Scientist: The target is a HEAT repeat domain-containing protein from the FCB group, possibly a single domain of it: MDNNELIQLIRDKQWDDVIENILSCDDNEVFKFALSQKDCPEIIILDLWQALDPDVRILVAKHPNTPMSVLKSMVHSDNDPKVRRIASKSYHMRRRSD

The starting minibinder is: MSPSELERKRARMRELRRQIQALVKIMDPIYDKIADAKRQIRKLEREGAELHKGKIEELQAKIRALEKEFFGLLPILIALNAELRAVAN

Here is the predicted structure of the unmutated complex.
């Protein structure tokens, strides 16, 4: 499946088809586009939270559907200091809104 | 890449995703339990830390056990994600 087809599936909210194909894609712009959608499913976030591109991981850390355990894991384990700072900010914001 | 090989790859990926989701479901409430124990400690400290010293120590031990549980699971989560990427690629 080419990247333009995957972008169109994301636009059309065909998340089941996106899930089947997103990890076969080698294009960080597709990952960033999926993570820019407010309704991006948790399962795609779990696919992408260890992506090689720190800009992809930043979008994971900002996303409202990212699980608290993934945010804490990123704070503890991510090698990029900007990713750690953003994950920590998101974690604390969610803890305050309990 | 035959249709049957693609179907086996996708079945393996769905199974790994199920395991990852199940693990996250276990890990997520650990922080709720830690937060609750910390709230209890703060309340007891306001009432009198020396009066409640034994209960405070019990709750601190509970927090340490919960943190150990979470960080014991984290390498498994990372390994499952690494295997998922290897299968996908």

The structures and binding effects here are model predictions, so experiments might show something different.

What happens in the first round, with asparagine in place of Arg10 and valine in place of Phe70 on the binder?

Colleague: Predicted affinity falls sharply. Arg10 has a salt bridge to the target's Glu20 and a hydrogen bond to its Asn21, while Phe70 rests against target Ser69 and Lys72. Neither shorter replacement holds a steady contact, and either loss could be responsible. The starting design remains the template, the best so far, on which the next swap is made.

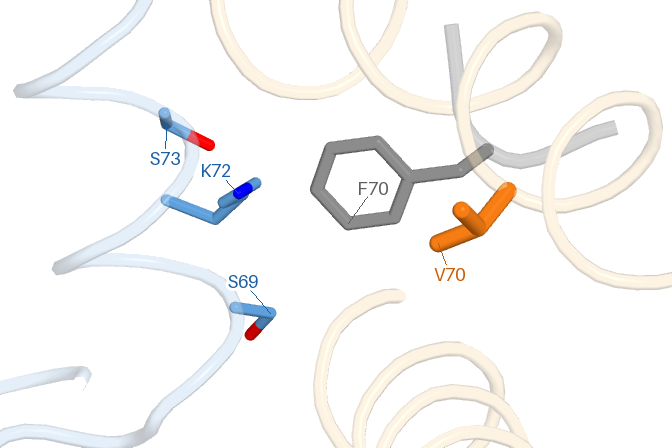
Valine in place of binder Phe70, with the old side chain gray, the new one orange, and target Ser69, Lys72 and Ser73 blue. Dashes in these pictures mark polar contacts in a single prediction; the text counts only contacts that most of the models share.

Scientist: How about threonine in place of Val24, on the binder's first helix?

Colleague: Predicted affinity holds steady. Valine sits against target Leu46 and Pro67, whereas the similarly sized but more polar threonine only grazes them. New contacts nearby, including a salt bridge from binder Lys25 to target Glu42, may compensate. The template keeps valine.

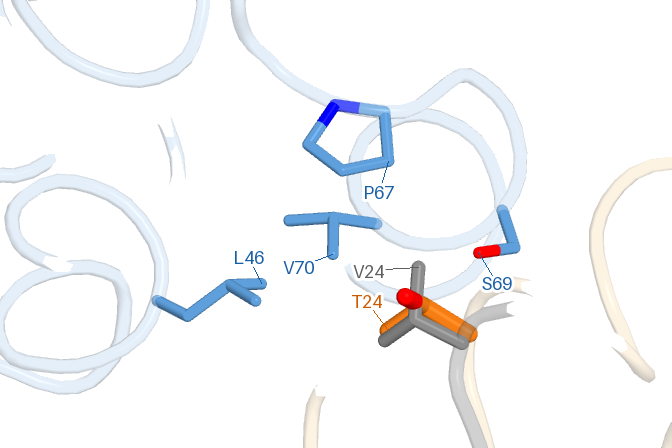
Threonine in place of binder Val24, with target Leu46, Pro67, Ser69 and Val70.

Scientist: And phenylalanine in place of Ile78, on the binder's second helix?

Colleague: There is no real change in predicted affinity. The larger ring still meets target Trp49 and also reaches Gln50 and Ser77, but binder Asn81 loses its hydrogen bond to that tryptophan. Gain and loss may cancel, and isoleucine stays.

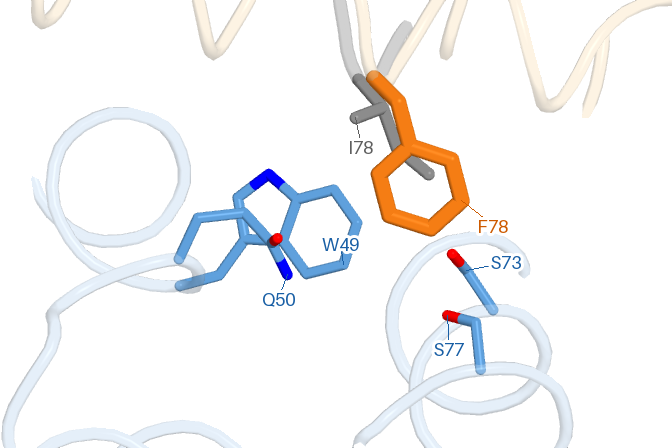
Phenylalanine in place of binder Ile78, with target Trp49, Gln50, Ser73 and Ser77.

Scientist: What does valine in place of Leu84 do for the binder?

Colleague: It leaves predicted affinity about level. Leucine spans target Leu23 and Asp47, and the shorter valine reaches only Leu23, suggesting that this hydrophobic contact is enough here. The swap is not carried forward.

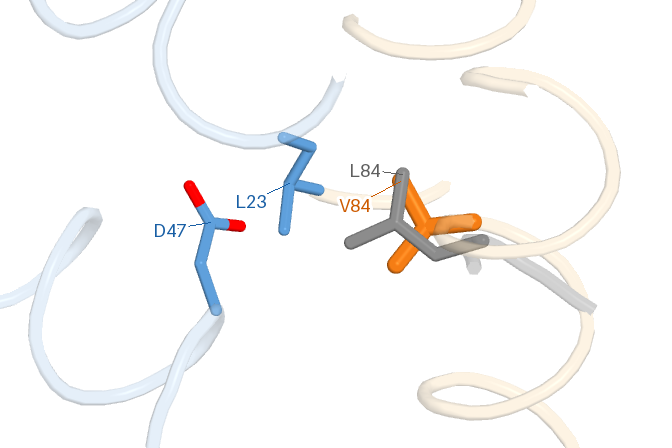
Valine in place of binder Leu84, with target Leu23 and Asp47.

Scientist: Suppose the binder's second helix has glutamine in place of Glu67 and isoleucine in place of Phe71.

Colleague: Predicted affinity rises, and both swaps enter the template. Position 67 has no lasting target contact before or after, and isoleucine leans on target His76 as phenylalanine does. The gains appear elsewhere: binder Tyr31 hydrogen-bonds to target His76, binder Ala35 meets target Arg95, and binder Phe70 reaches target Ser73. This end of the interface may settle more closely, though neither swap can take the credit alone.

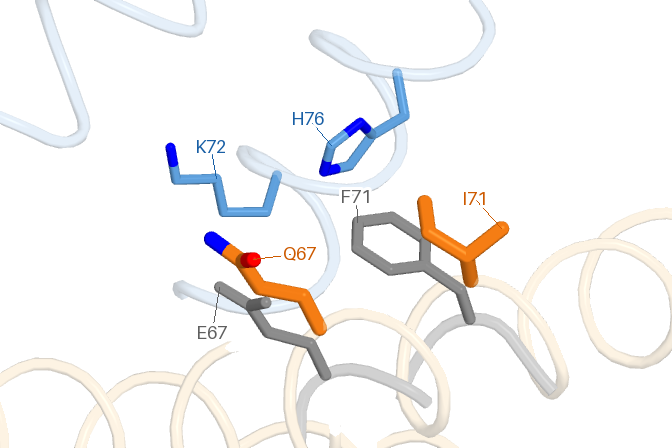
Isoleucine in place of binder Phe71 and glutamine in place of binder Glu67, with target Lys72 and His76.

Scientist: What about glutamine in place of Asn89, at the binder's C-terminus?

Colleague: Predicted affinity hardly moves. Asparagine only brushes target Leu23, and glutamine finds no stable partner, so there seems to be little at stake. The template is unchanged.

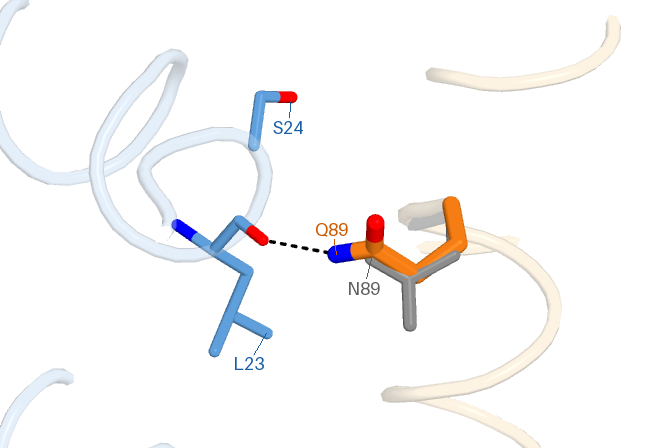
Glutamine in place of binder Asn89, with target Leu23 and Ser24.

Scientist: The next round gives the binder tyrosine in place of Phe70. How does it fare?

Colleague: Predicted affinity falls. Phenylalanine lies against target Ser69, Lys72, Ser73 and His76. Tyrosine keeps the histidine contact and hydrogen-bonds to Ser73, but lets go of Ser69 and Lys72. Accommodating the hydroxyl may shift the ring, costing more in packing than the new bond repays. Phenylalanine stays.

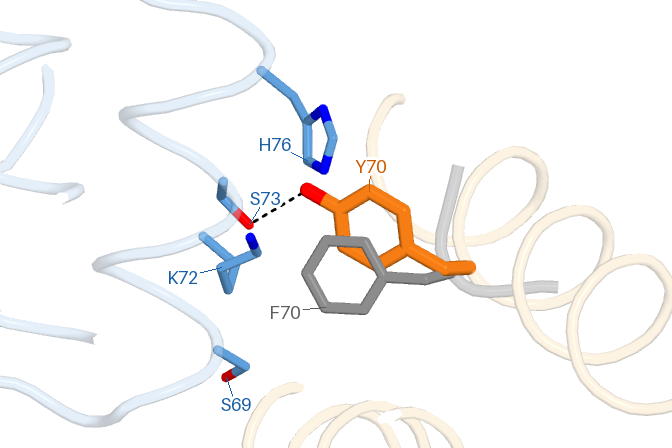
Tyrosine in place of binder Phe70, with target Ser69, Lys72, Ser73 and His76.

Scientist: Back on the binder's first helix, what about leucine in place of Arg14?

Colleague: Predicted affinity is much the same. Although Arg14 forms a salt bridge with target Glu20 in the starting design, it only skims that residue in the current template. Leucine gives up the contact, apparently at little cost, and is not adopted.

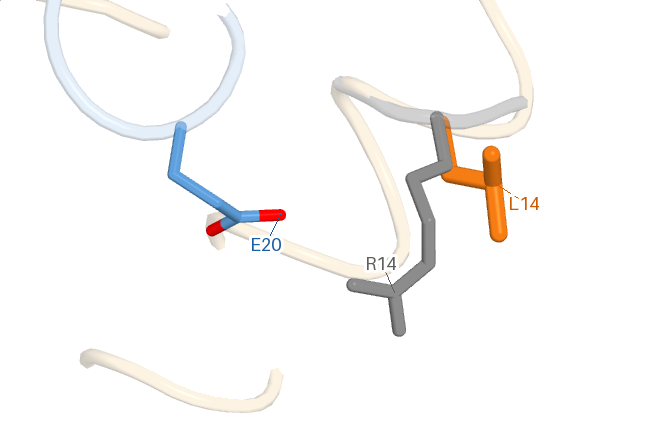
Leucine in place of binder Arg14, with target Glu20.

Scientist: And histidine in place of Arg14 with asparagine in place of Arg17, on the same helix?

Colleague: With that pair, predicted affinity falls. Arg17 forms a salt bridge with target Asp47, hydrogen-bonds to the backbone of target Ile19, and lies along that residue and Ile43. Asparagine instead bonds to the target's Leu46 backbone and Trp49, and the binder sits differently. Histidine holds no steady contact. Since position 14 tolerates leucine, losing Arg17 is the likelier cause, though this round does not isolate it. Both arginines remain.

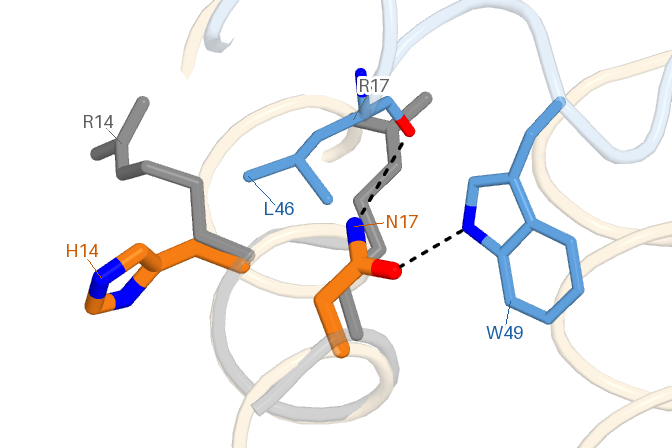
Asparagine in place of binder Arg17 and histidine in place of binder Arg14, with target Leu46 and Trp49 and the old binder overlaid on the new pose.

Scientist: What follows from histidine in place of Asp32 on the binder?

Colleague: Predicted affinity falls steeply. Aspartate forms a salt bridge with target Arg95, and with histidine the binder can no longer be placed reliably on the target. Histidine is bulkier and lacks the negative charge, so this single swap suggests that the charge pairing matters. Asp32 stays.

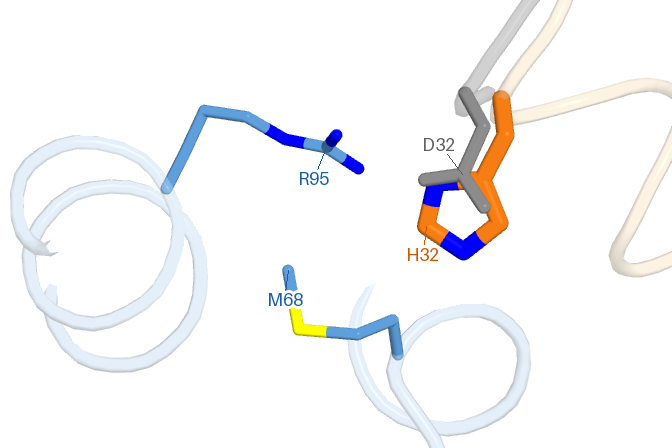
Histidine in place of binder Asp32, overlaid on the earlier pose, with target Met68 and Arg95.

Scientist: How does the binder take valine in place of Ile20?

Colleague: Predicted affinity is essentially unchanged. Both branched hydrophobic side chains rest on target Leu46, so isoleucine's extra carbon appears dispensable. The template stays as it is.

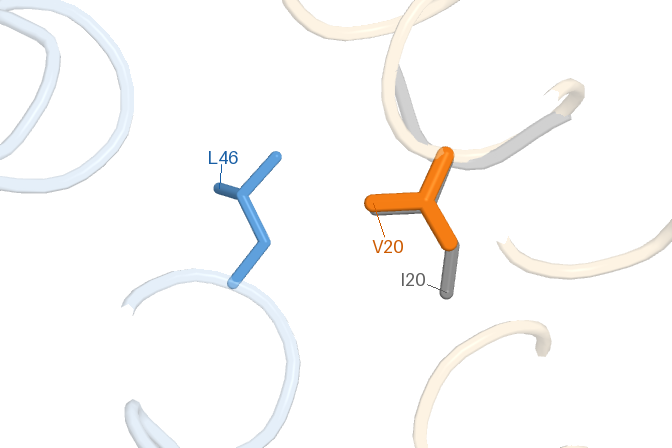
Valine in place of binder Ile20, with target Leu46.

Scientist: What if the binder has leucine in place of Phe70 and lysine in place of Arg85?

Colleague: There is a large fall in predicted affinity. Leucine retains none of the ring's steady contacts, and binder Tyr31 and Ile71 both lose hold of target His76. At position 85, either side chain makes only glancing contact around target Gln50. The contacts point toward the missing ring, although lysine could share the blame. Neither swap is kept.

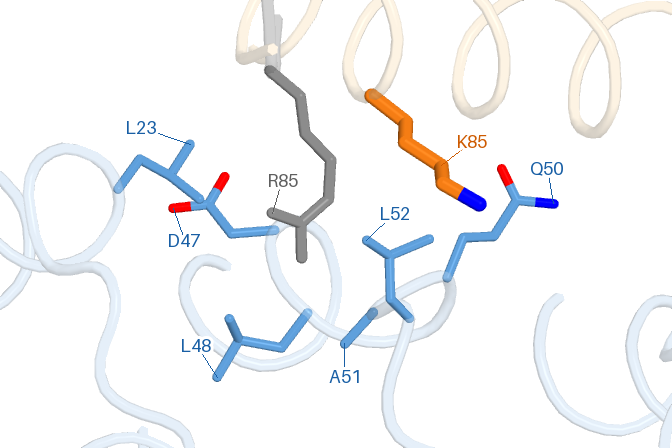
Lysine in place of binder Arg85, with target Leu23, Asp47, Leu48, Gln50, Ala51 and Leu52.

Scientist: And a binder with valine in place of Asp28 and leucine in place of Ile71?

Colleague: Predicted affinity falls a long way. In the template, Asp28 hydrogen-bonds to both the backbone and side chain of target Ser69, and Ile71 touches target His76. Valine's side chain cannot form such bonds, which is a plausible cause. However, the variant's placement is too uncertain to read contacts from, and the two swaps cannot be separated. Both are set aside.

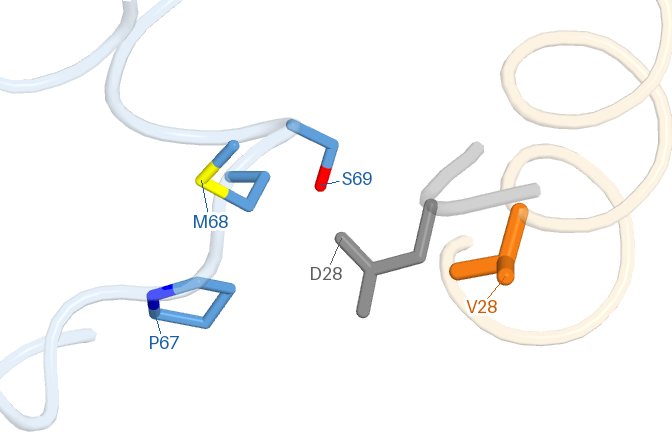
Valine in place of binder Asp28, overlaid on the earlier pose, with target Pro67, Met68 and Ser69.

Scientist: What about aspartate in place of Tyr31, on the binder's first helix?

Colleague: Here predicted affinity rises. Tyrosine lies against target Lys72 and hydrogen-bonds to target His76. Aspartate trades those contacts for salt bridges to the target's Lys72 and Arg95, a hydrogen bond and packing with its Tyr91, and a backbone hydrogen bond to Arg95. A small acidic residue seems to suit this positively charged patch better than a neutral ring. Asp31 joins the template.

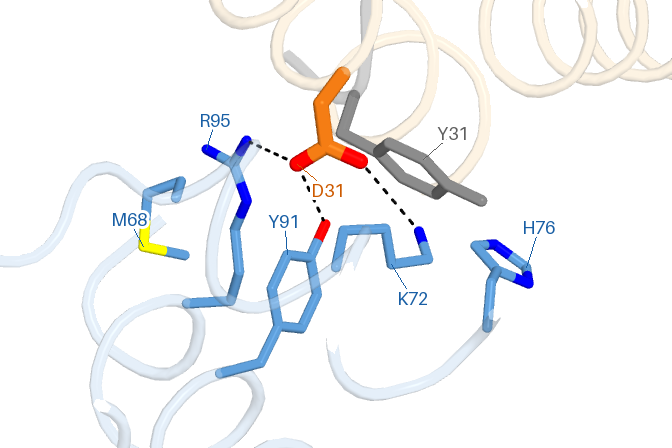
Aspartate in place of binder Tyr31, with target Met68, Lys72, His76, Tyr91 and Arg95.

Scientist: How does that binder respond to isoleucine in place of Lys68 and phenylalanine in place of Ile71?

Colleague: Its predicted affinity stays about where it is. Neither residue at position 68 engages the target steadily. Phenylalanine touches target Lys72 as well as His76, and binder Gln67 gains a hydrogen bond to that lysine. The added contacts bring no evident benefit, and the pair is not carried forward.

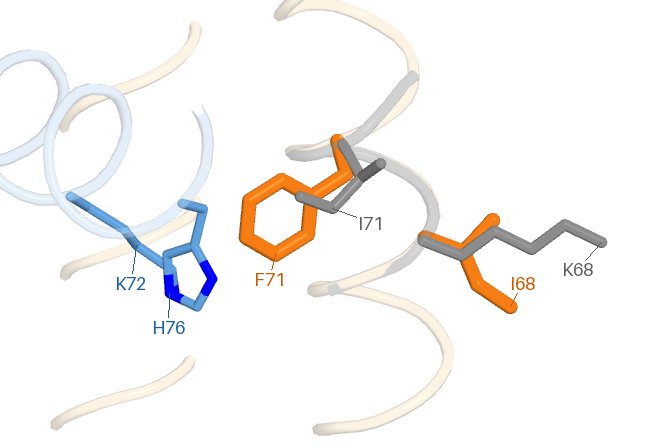
Phenylalanine in place of binder Ile71 and isoleucine in place of binder Lys68, with target Lys72 and His76.

Scientist: Suppose the binder has aspartate in place of Arg17 and histidine in place of Asp31.

Colleague: Predicted affinity falls heavily, and the binder shifts to a different pose. Position 17 exchanges its contacts, including the salt bridge to target Asp47, for a hydrogen bond to target Trp49. Position 31 loses both salt bridges and just rests on target His76. Charge pairing is lost at two separate sites, and either or both could explain the fall. The template keeps Arg17 and Asp31.

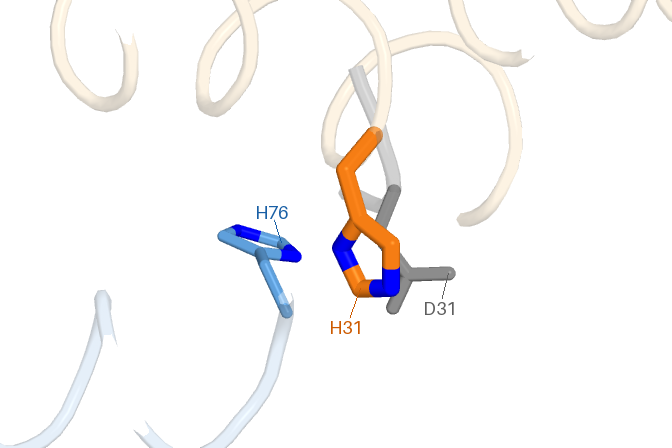
Histidine in place of binder Asp31, with target His76 and the old binder overlaid on the new pose.

Scientist: What does asparagine in place of Arg39 do on the binder's first helix?

Colleague: It makes little difference to predicted affinity. A salt bridge to target Asp98 disappears, but that is the last residue of the target chain shown, where mobility and exposure to water may make the pairing worth little. Arginine is retained.

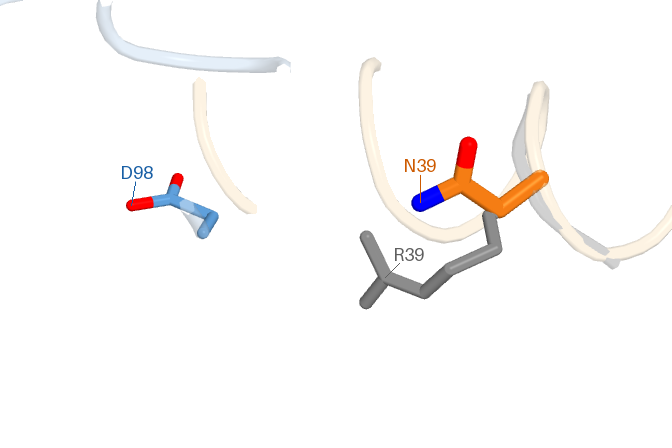
Asparagine in place of binder Arg39, with target Asp98.

Scientist: And phenylalanine in place of Ile71 as the binder's only swap?

Colleague: Predicted affinity remains level. The ring again meets target Lys72 and His76, and binder Gln67 bonds to the lysine. Either hydrophobic residue seems to serve in this template, which cautions against crediting the earlier rise to isoleucine alone. Ile71 stays.

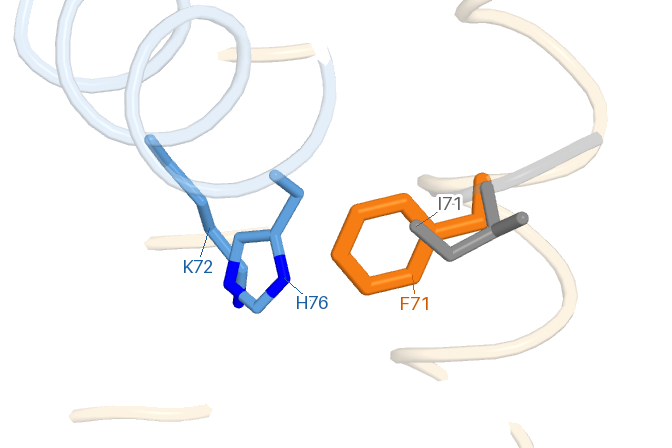
Phenylalanine in place of binder Ile71, with target Lys72 and His76.

Scientist: How about arginine in place of Lys53, on the binder's second helix?

Colleague: No appreciable shift shows in predicted affinity. The swap preserves the positive charge, and neither side chain has a steady target contact. Lysine remains.

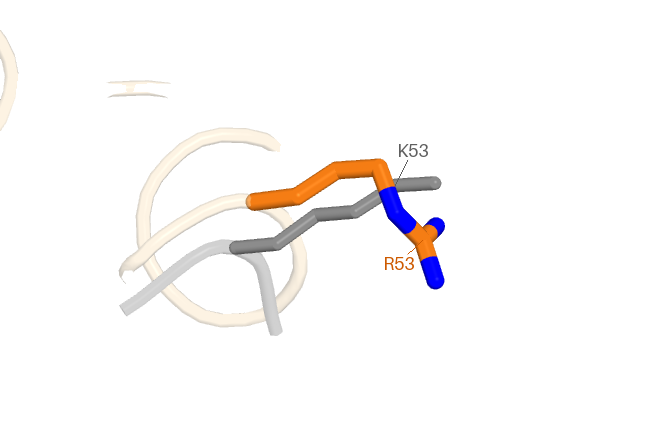
Arginine in place of binder Lys53, with no target residue near enough to show.

Scientist: Which design comes out best overall?

Colleague: The one with aspartate in place of Tyr31, glutamine in place of Glu67 and isoleucine in place of Phe71. Its predicted affinity is above the starting design's, and its interface is modelled with confidence. Its sequence is: MSPSELERKRARMRELRRQIQALVKIMDPIDDKIADAKRQIRKLEREGAELHKGKIEELQAKIRALQKEFIGLLPILIALNAELRAVAN

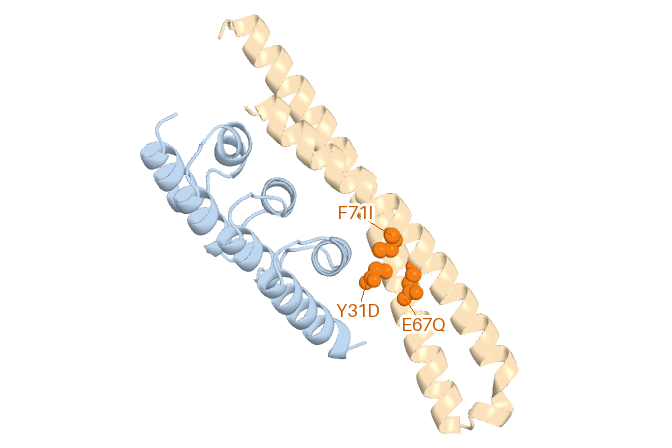
The whole final complex, with the target pale blue, the binder pale orange, and side chains that differ from the start as orange spheres.

Scientist: So what does this target want from a binder?

Colleague: The predictions favor aspartates at binder positions 31 and 32, facing the target's basic patch of Lys72 and Arg95, and phenylalanine at 70, against target Ser69, Lys72 and His76. Single swaps support all three. Paired swaps suggest, less directly, keeping arginines at 10 and 17 for target Glu20 and Asp47, and aspartate at 28 to hydrogen-bond with target Ser69.

Hydrophobic residues complete the modelled interface, with some freedom of size: binder position 20 on target Leu46, 71 on His76, 78 on Trp49 and 84 on Leu23. Binder positions 14, 24, 39, 53, 68 and 89 tolerate at least one alternative. The predictions argue against removing the main charge pairs or giving up the ring's packing at position 70, even in exchange for a hydrogen bond.